# Swaps in a minibinder against a DUF427 domain

A phenylalanine stands out at this site on the DUF427 domain-containing protein, on a strand leading into a cysteine-proline-tryptophan loop. The binder is a helical miniprotein of 82 residues. All structures and outcomes here are computed, and none has been measured.

Target: MTKTGKARAVVKGTTVAEATEWEEVEGNVYFPPSSVRAEVLEKAELTTFCPWKGTASYYTLKVGDEKLENAAWYYPTPKDAAKEIKDHVAFYKSKVTVTVEVYQVSQEECK

Starting binder: GSSSEEDEAEAQAQVREFVRKYRAGKMDLDEVLELVAHNDLFEAAAKAAPEVFRANAPEAKKFFKAQGYDLDSKKLKRLLEA

The two are predicted to dock like this:
Amino acid sequence: MTKTGKARAVVKGTTVAEATEWEEVEGNVYFPPSSVRAEVLEKAELTTFCPWKGTASYYTLKVGDEKLENAAWYYPTPKDAAKEIKDHVAFYKSKVTVTVEVYQVSQEECK
Amino acid sequence: GSSSEEDEAEAQAQVREFVRKYRAGKMDLDEVLELVAHNDLFEAAAKAAPEVFRANAPEAKKFFKAQGYDLDSKKLKRLLEA
């Protein structure tokens, strides 16, 4: 489901992804690929299979002197039911701090 | 059969592989739990290796609760309770 607001992924004080629109699936934040700092991503060999989303590929995050193995995943060829999250990047919350703030209309400045 | 039956068999085989790695000391419990959660393998895990998750139920409940899962949900009860 598409959400709007502010979503951030942070590793030891360094922002690795930030988006104002993202997808939420099964309680995970899926960042659009353009919202993720590509220079911290290293493709990993791990793949796993989700019955309805398809085969996930993984990234290791390299941020400063931190190396977080298999800390992010994405679906390069998702099944039809998960096509909205194609190439979106999700982060393991045990390894990466992910925060979301969904828009509260009463706090938004229009002008 | 249907592609959903093939997918379920693949999901169960994957869980058995995670469990084999866990028992061999090549994957720790947190890694197994993360992979189950993020790949929606709760049903497959309950069918393929329920004894492993139930034997570790206190730690697994702590892990899933910290990730925002509802411990009273059908899928988690089936996985973690006899």
């Amino acid at each position: 489901m598409t959400k709007t607001g502010k979503a951030r992924a942070v590793v030891k004080g360094t922002t690795v992804a930030e988006a104002t629109e993202w997808e939420e699936v099964e309680g995970n934040v899926y960042f659009p690929p353009s919202s993720v700092r590509a220079e911290v991503l290293e493709k990993a060999e791990l793949t796993t299979f989700c019955p309805w989303k398809g085969t996930a590929s993984y990234y290791t995050l390299k941020v400063g002197d931190e190396k977080l193995e298999n800390a992010a995943w994405y679906y390069p060829t998702p099944k039809d039911a998960a096509k909205e999250i194609k190439d979106h990047v999700a982060f393991y919350k045990s390894k990466v701090t992910v925060t979301v703030e969904v828009y509260q209309v009463s706090q938004e400045e229009c002008k | 059969g249907s592609s959903s039956e093939e997918d379920e068999a693949e999901a169960q085989a994957q869980v058995r592989e995670f469990v084999r790695k866990y028992r061999a000391g090549k994957m720790d419990l947190d890694e197994v739990l993360e992979l189950v959660a993020h790949n929606d393998l709760f049903e497959a895990a309950a069918k393929a290796a329920p004894e492993v998750f139930r034997a570790n139920a206190p730690e697994a409940k702590k892990f899933f609760k910290a990730q925002g899962y509802d411990l009273d949900s059908k899928k988690l009860k089936r996985l973690l309770e006899a």

Each step is compared with the baseline, the best design so far. Swapped residues are the binder's, and their contact partners are the target's.

## Step 1: F18V + L41E

F18 in helix 1 rests on target T48, and L41 in helix 3 on P51. Placed in the baseline, these swaps are predicted to shift binding unfavorably. No reliable pose emerges. Shrinking one nonpolar side chain and charging another may weaken the packing.

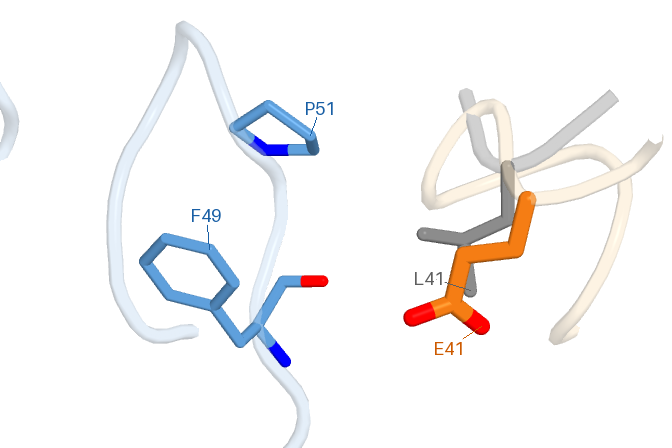
L41E near target F49 and P51, with the old side chain gray, the new one orange and target residues blue. Throughout, dashed lines are the polar contacts of just the one model drawn; the text goes by what most predictions agree on, which may be fewer bonds.

## Step 2: D40N + L41M

Loop residue D40 packs against and hydrogen-bonds to target W52, close to the like-charged E26, while L41 meets P51. The variant is thought to be less able to bind. Its placement is uncertain, and removing the charge repulsion does not appear to rescue the pair.

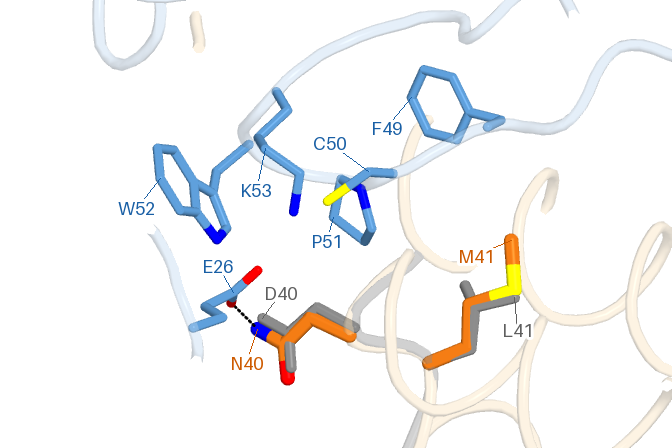
D40N + L41M beside target E26, P51 and W52.

## Step 3: D7Y + E34R

D7 in helix 1 touches target F49 and forms a salt bridge with K79, while E34 in helix 2 lies against Y92. With both swaps, binding would probably be compromised. There is no dependable pose, but tyrosine cannot keep the salt bridge, and arginine brings positive charge toward target K93 and K95.

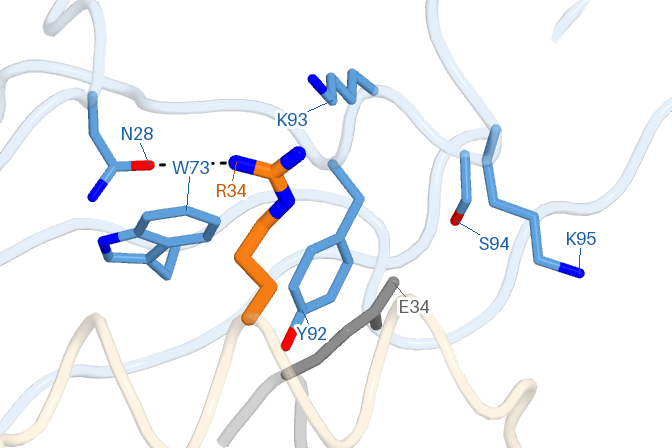
E34R near target Y92, K93 and K95.

## Step 4: D40E + Q67K

D40 holds target W52, and Q67 in helix 4 grazes K93. The pair shifts predicted binding unfavorably. The model settles on no clear arrangement. Either a longer acid near target E26 or a lysine beside K93 could add repulsion.

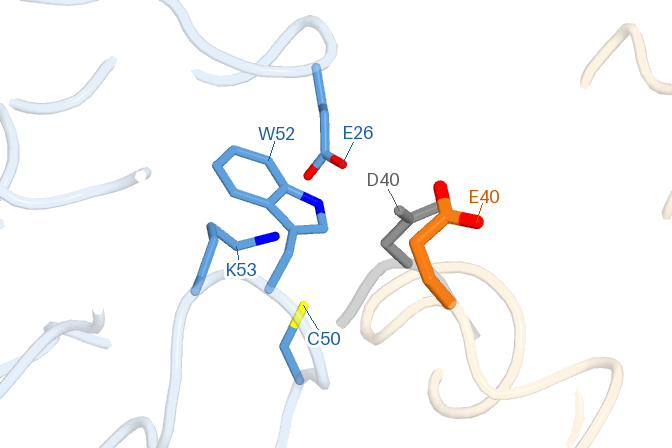
D40E near target E26 and W52.

## Step 5: N39Y

Loop residue N39 hydrogen-bonds to target T48 and nestles against F49 and C50. N39Y is thought to leave the binder far less able to bind. No convincing pose remains, perhaps because the ring is too bulky here.

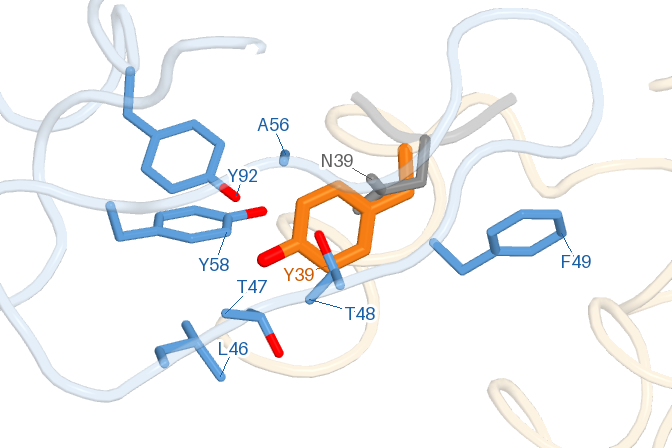
N39Y laid onto the earlier design's pose, near target T48, F49 and Y58.

## Step 6: H38P

H38, in the same loop, leans on target W73 and Y92. With proline here, binding would probably be greatly improved, and H38P enters the baseline.

P38 keeps both aromatic contacts, and its backbone hydrogen-bonds to target K53 and Y75. Binder E34 gains a backbone hydrogen bond to Y92 and a salt bridge with K95, and N39 bonds to Y75. Binder F18 and L41 lose their packing on T48 and P51. Proline restricts the backbone, so it may hold the loop in a shape that suits these polar partners.

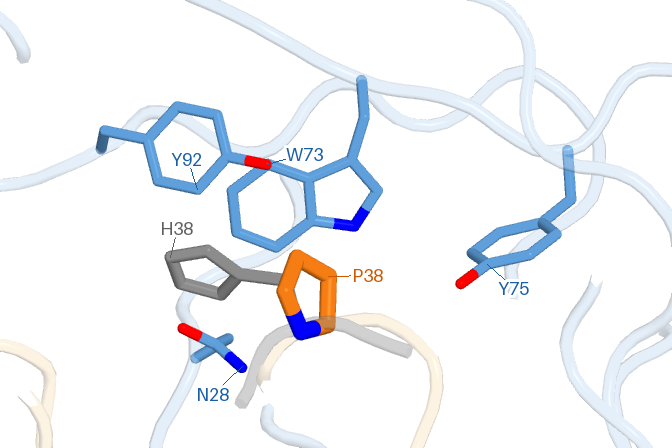
H38P against target W73, Y75 and Y92.

## Step 7: S2L

S2, at the binder's N-terminus, has no lasting target contact. S2L is predicted to shift binding unfavorably. Leucine only brushes target A81, while binder S3 meets P51 and L35 leaves T48. These small changes offer no clear explanation.

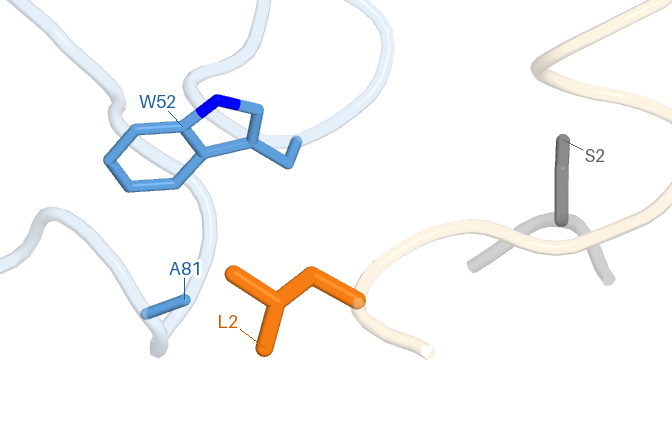
S2L near target W52 and A81, with the old binder laid onto the new pose.

## Step 8: N39I

N39 now hydrogen-bonds to target T48 and Y75 and packs against F49 and C50. The isoleucine variant is thought to be much less able to bind. I39 touches only T48, and binder P38 loses both backbone hydrogen bonds. The branched side chain may push the loop out of position.

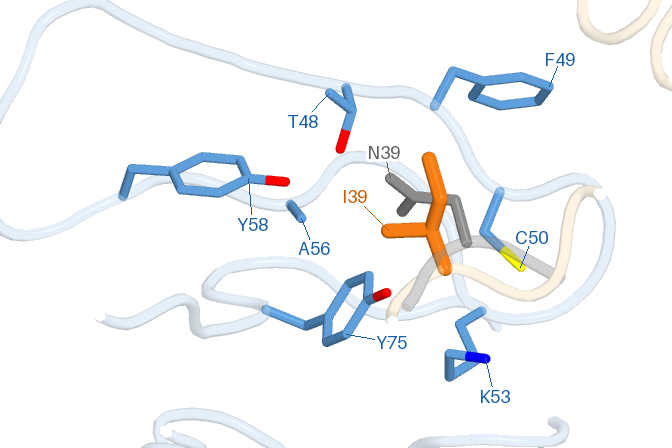
N39I among target T48, F49, C50 and Y75.

## Step 9: Q14T

Q14 in helix 1 lies against target T48 and F49 and hydrogen-bonds to the F49 backbone. Threonine would probably compromise binding severely. The pose becomes uncertain, and this side chain is likely too short to reach that backbone.

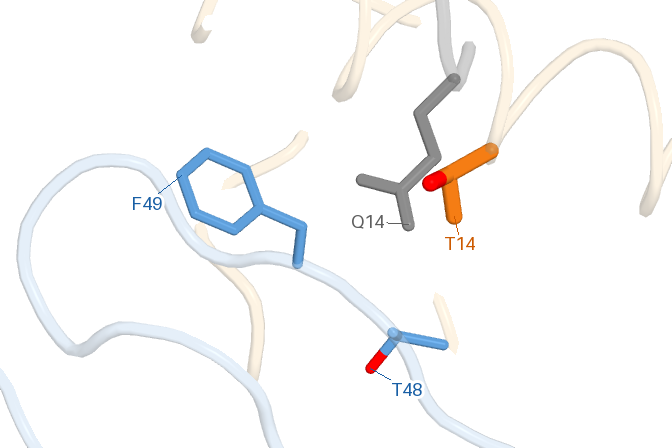
Q14T opposite target T48 and F49.

## Step 10: P38W

P38 sits against target W73 and Y92, its backbone bonded to K53 and Y75. P38W shifts predicted binding sharply for the worse. No trustworthy pose results. Tryptophan plausibly crowds the site while freeing the loop.

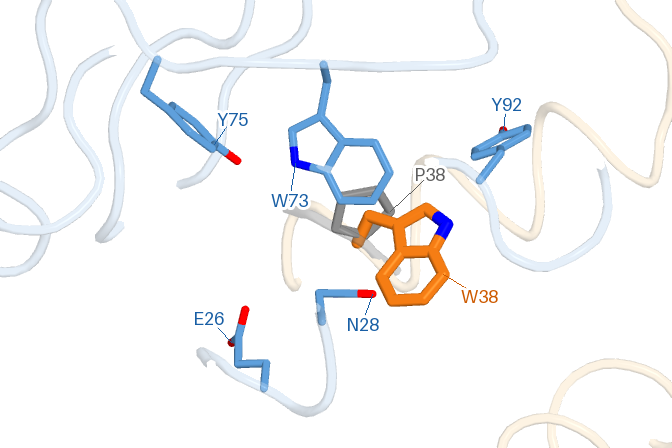
P38W near target W73, Y75 and Y92.

## Step 11: P38F + A66Q

P38 contacts target K53, W73, Y75 and Y92, whereas A66 in helix 4 just reaches K93. This variant is thought to be far less able to bind. Its position is unresolved. Losing proline is the likelier cause, though A66Q is not tested alone.

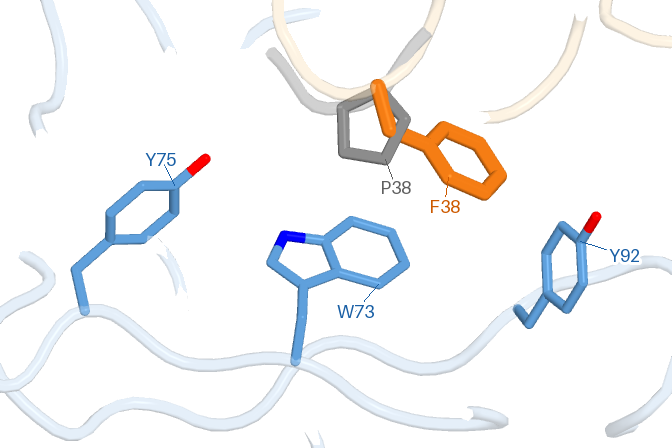
P38F beside target W73, Y75 and Y92.

## Step 12: D7E + Y69W

D7 touches target F49 and P51 and pairs with K79. Loop residue Y69 lies against E26 and hydrogen-bonds to N28. With both swaps, binding would probably be badly compromised.

E7 keeps the salt bridge and F49 but loses P51. W69, lacking tyrosine's hydroxyl, keeps only E26, and binder D40 stops packing on W52. Either swap could be responsible.

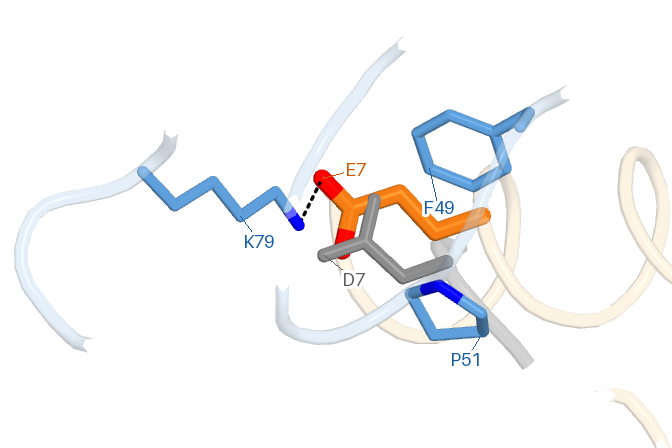
D7E near target F49, P51 and K79.

## Step 13: E10D + D40G

E10 in helix 1 rests on target F49, and D40 contacts E26 and W52. Together the swaps are predicted to shift binding unfavorably. D10 still meets F49, but G40 loses W52, and the backbone bonds from binder P38 to K53 and Q67 to K93 disappear. The W52 contact may be worth the repulsion from E26.

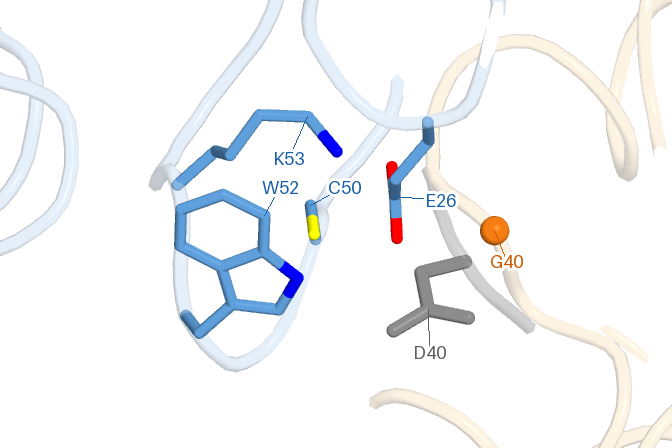
D40G near target E26, W52 and K53.

## Step 14: A11S + P38V

A11 in helix 1 packs against target P51, and P38 against W73 and Y92. The variant is thought to be much less able to bind. S11 merely skims F49 and P51. V38 keeps K53 and W73 but loses Y75 and Y92, and binder E34 loses its bonds to Y92 and K95. Much of the network that came with proline is gone, though serine's polarity may also matter.

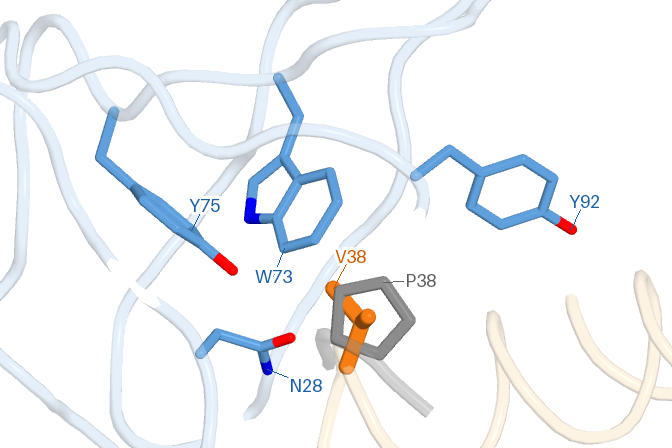
P38V against target W73, Y75 and Y92.

## Step 15: Q14N

Q14 reaches target T48 and F49, including the F49 backbone. With asparagine, binding would probably be heavily compromised. N14 hardly touches F49 and makes no hydrogen bond, although binder L41 regains P51. The amide is the same but one carbon closer to the helix, which points to reach as the requirement.

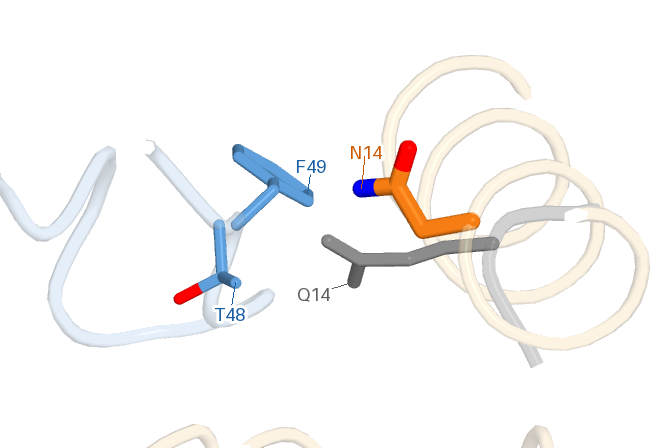
Q14N opposite target T48 and F49.

## Step 16: E10R + N39P

E10 lies on target F49, while N39 bonds to T48 and Y75 and touches F49 and C50. The pair shifts predicted binding favorably, and both swaps join H38P in the baseline.

R10 stays on F49, and P39 packs against T48 and C50 without asparagine's hydrogen bonds. Binder L35 gains L46, and Q67 loses its backbone bond to K93. A second proline may stiffen the loop while fitting where tyrosine and isoleucine do not, or arginine may cover F49 better. The two effects cannot be separated.

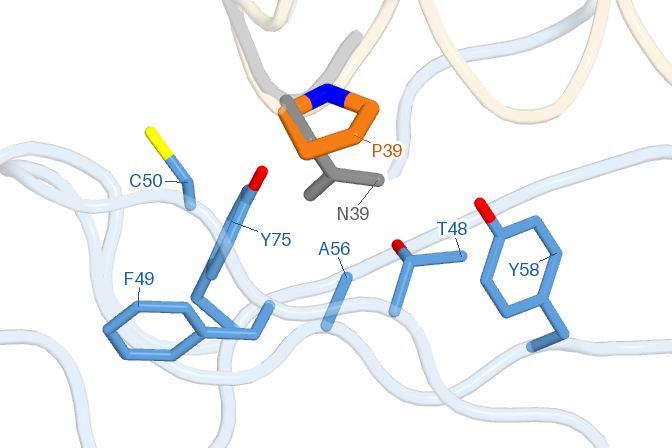
N39P among target T48, F49 and C50.

## Step 17: F18Q + E34K

F18 now only grazes target T48, while E34 contacts Y92 and forms a salt bridge with K95. The variant is thought to be far less able to bind. Q18 has no stable target contact. K34 keeps Y92 but puts like charge beside K95, and binder D40 stops packing on W52. Charge reversal is a likely cause, though losing F18 could also unsettle the binder's fold.

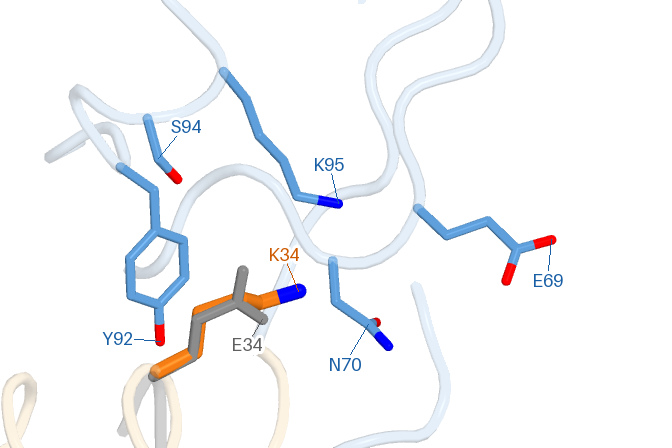
E34K near target Y92 and K95.

## What the target wants

The best design is E10R + H38P + N39P. It has a confidently modelled interface and is predicted to bind far better than the start.

Final binder: GSSSEEDEARAQAQVREFVRKYRAGKMDLDEVLELVAPPDLFEAAAKAAPEVFRANAPEAKKFFKAQGYDLDSKKLKRLLEA

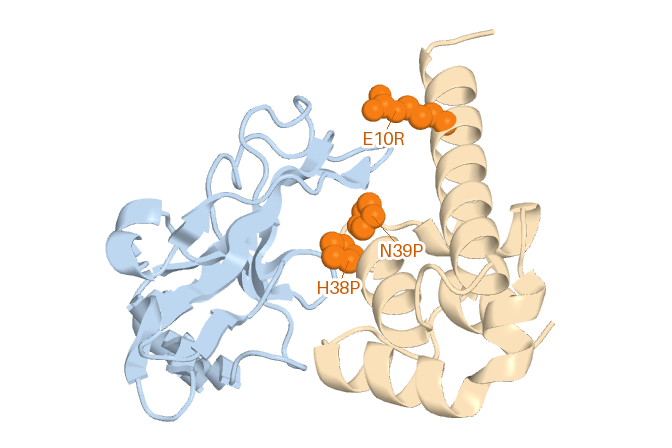
The final complex, target pale blue and binder pale orange, with side chains that differ from the start as orange spheres.

The predictions favor a compact, rigid loop at binder positions 38 and 39. Proline at 38, against target W73 and Y92, has the clearest support. At 39, proline fits against T48 and C50, though it is tested only alongside R10, which lies on F49. Binder position 14 needs glutamine's reach to the F49 backbone.

Evidence from paired swaps also favors keeping the binder's acids: D7 by target K79, E34 by K95 and D40 on W52. Binder A11 packs on P51, while Q67 and Y69 hydrogen-bond to N28.

The predictions argue against aromatic or branched side chains at 38 and 39, shorter ones at 14, and probably positive charge at 34.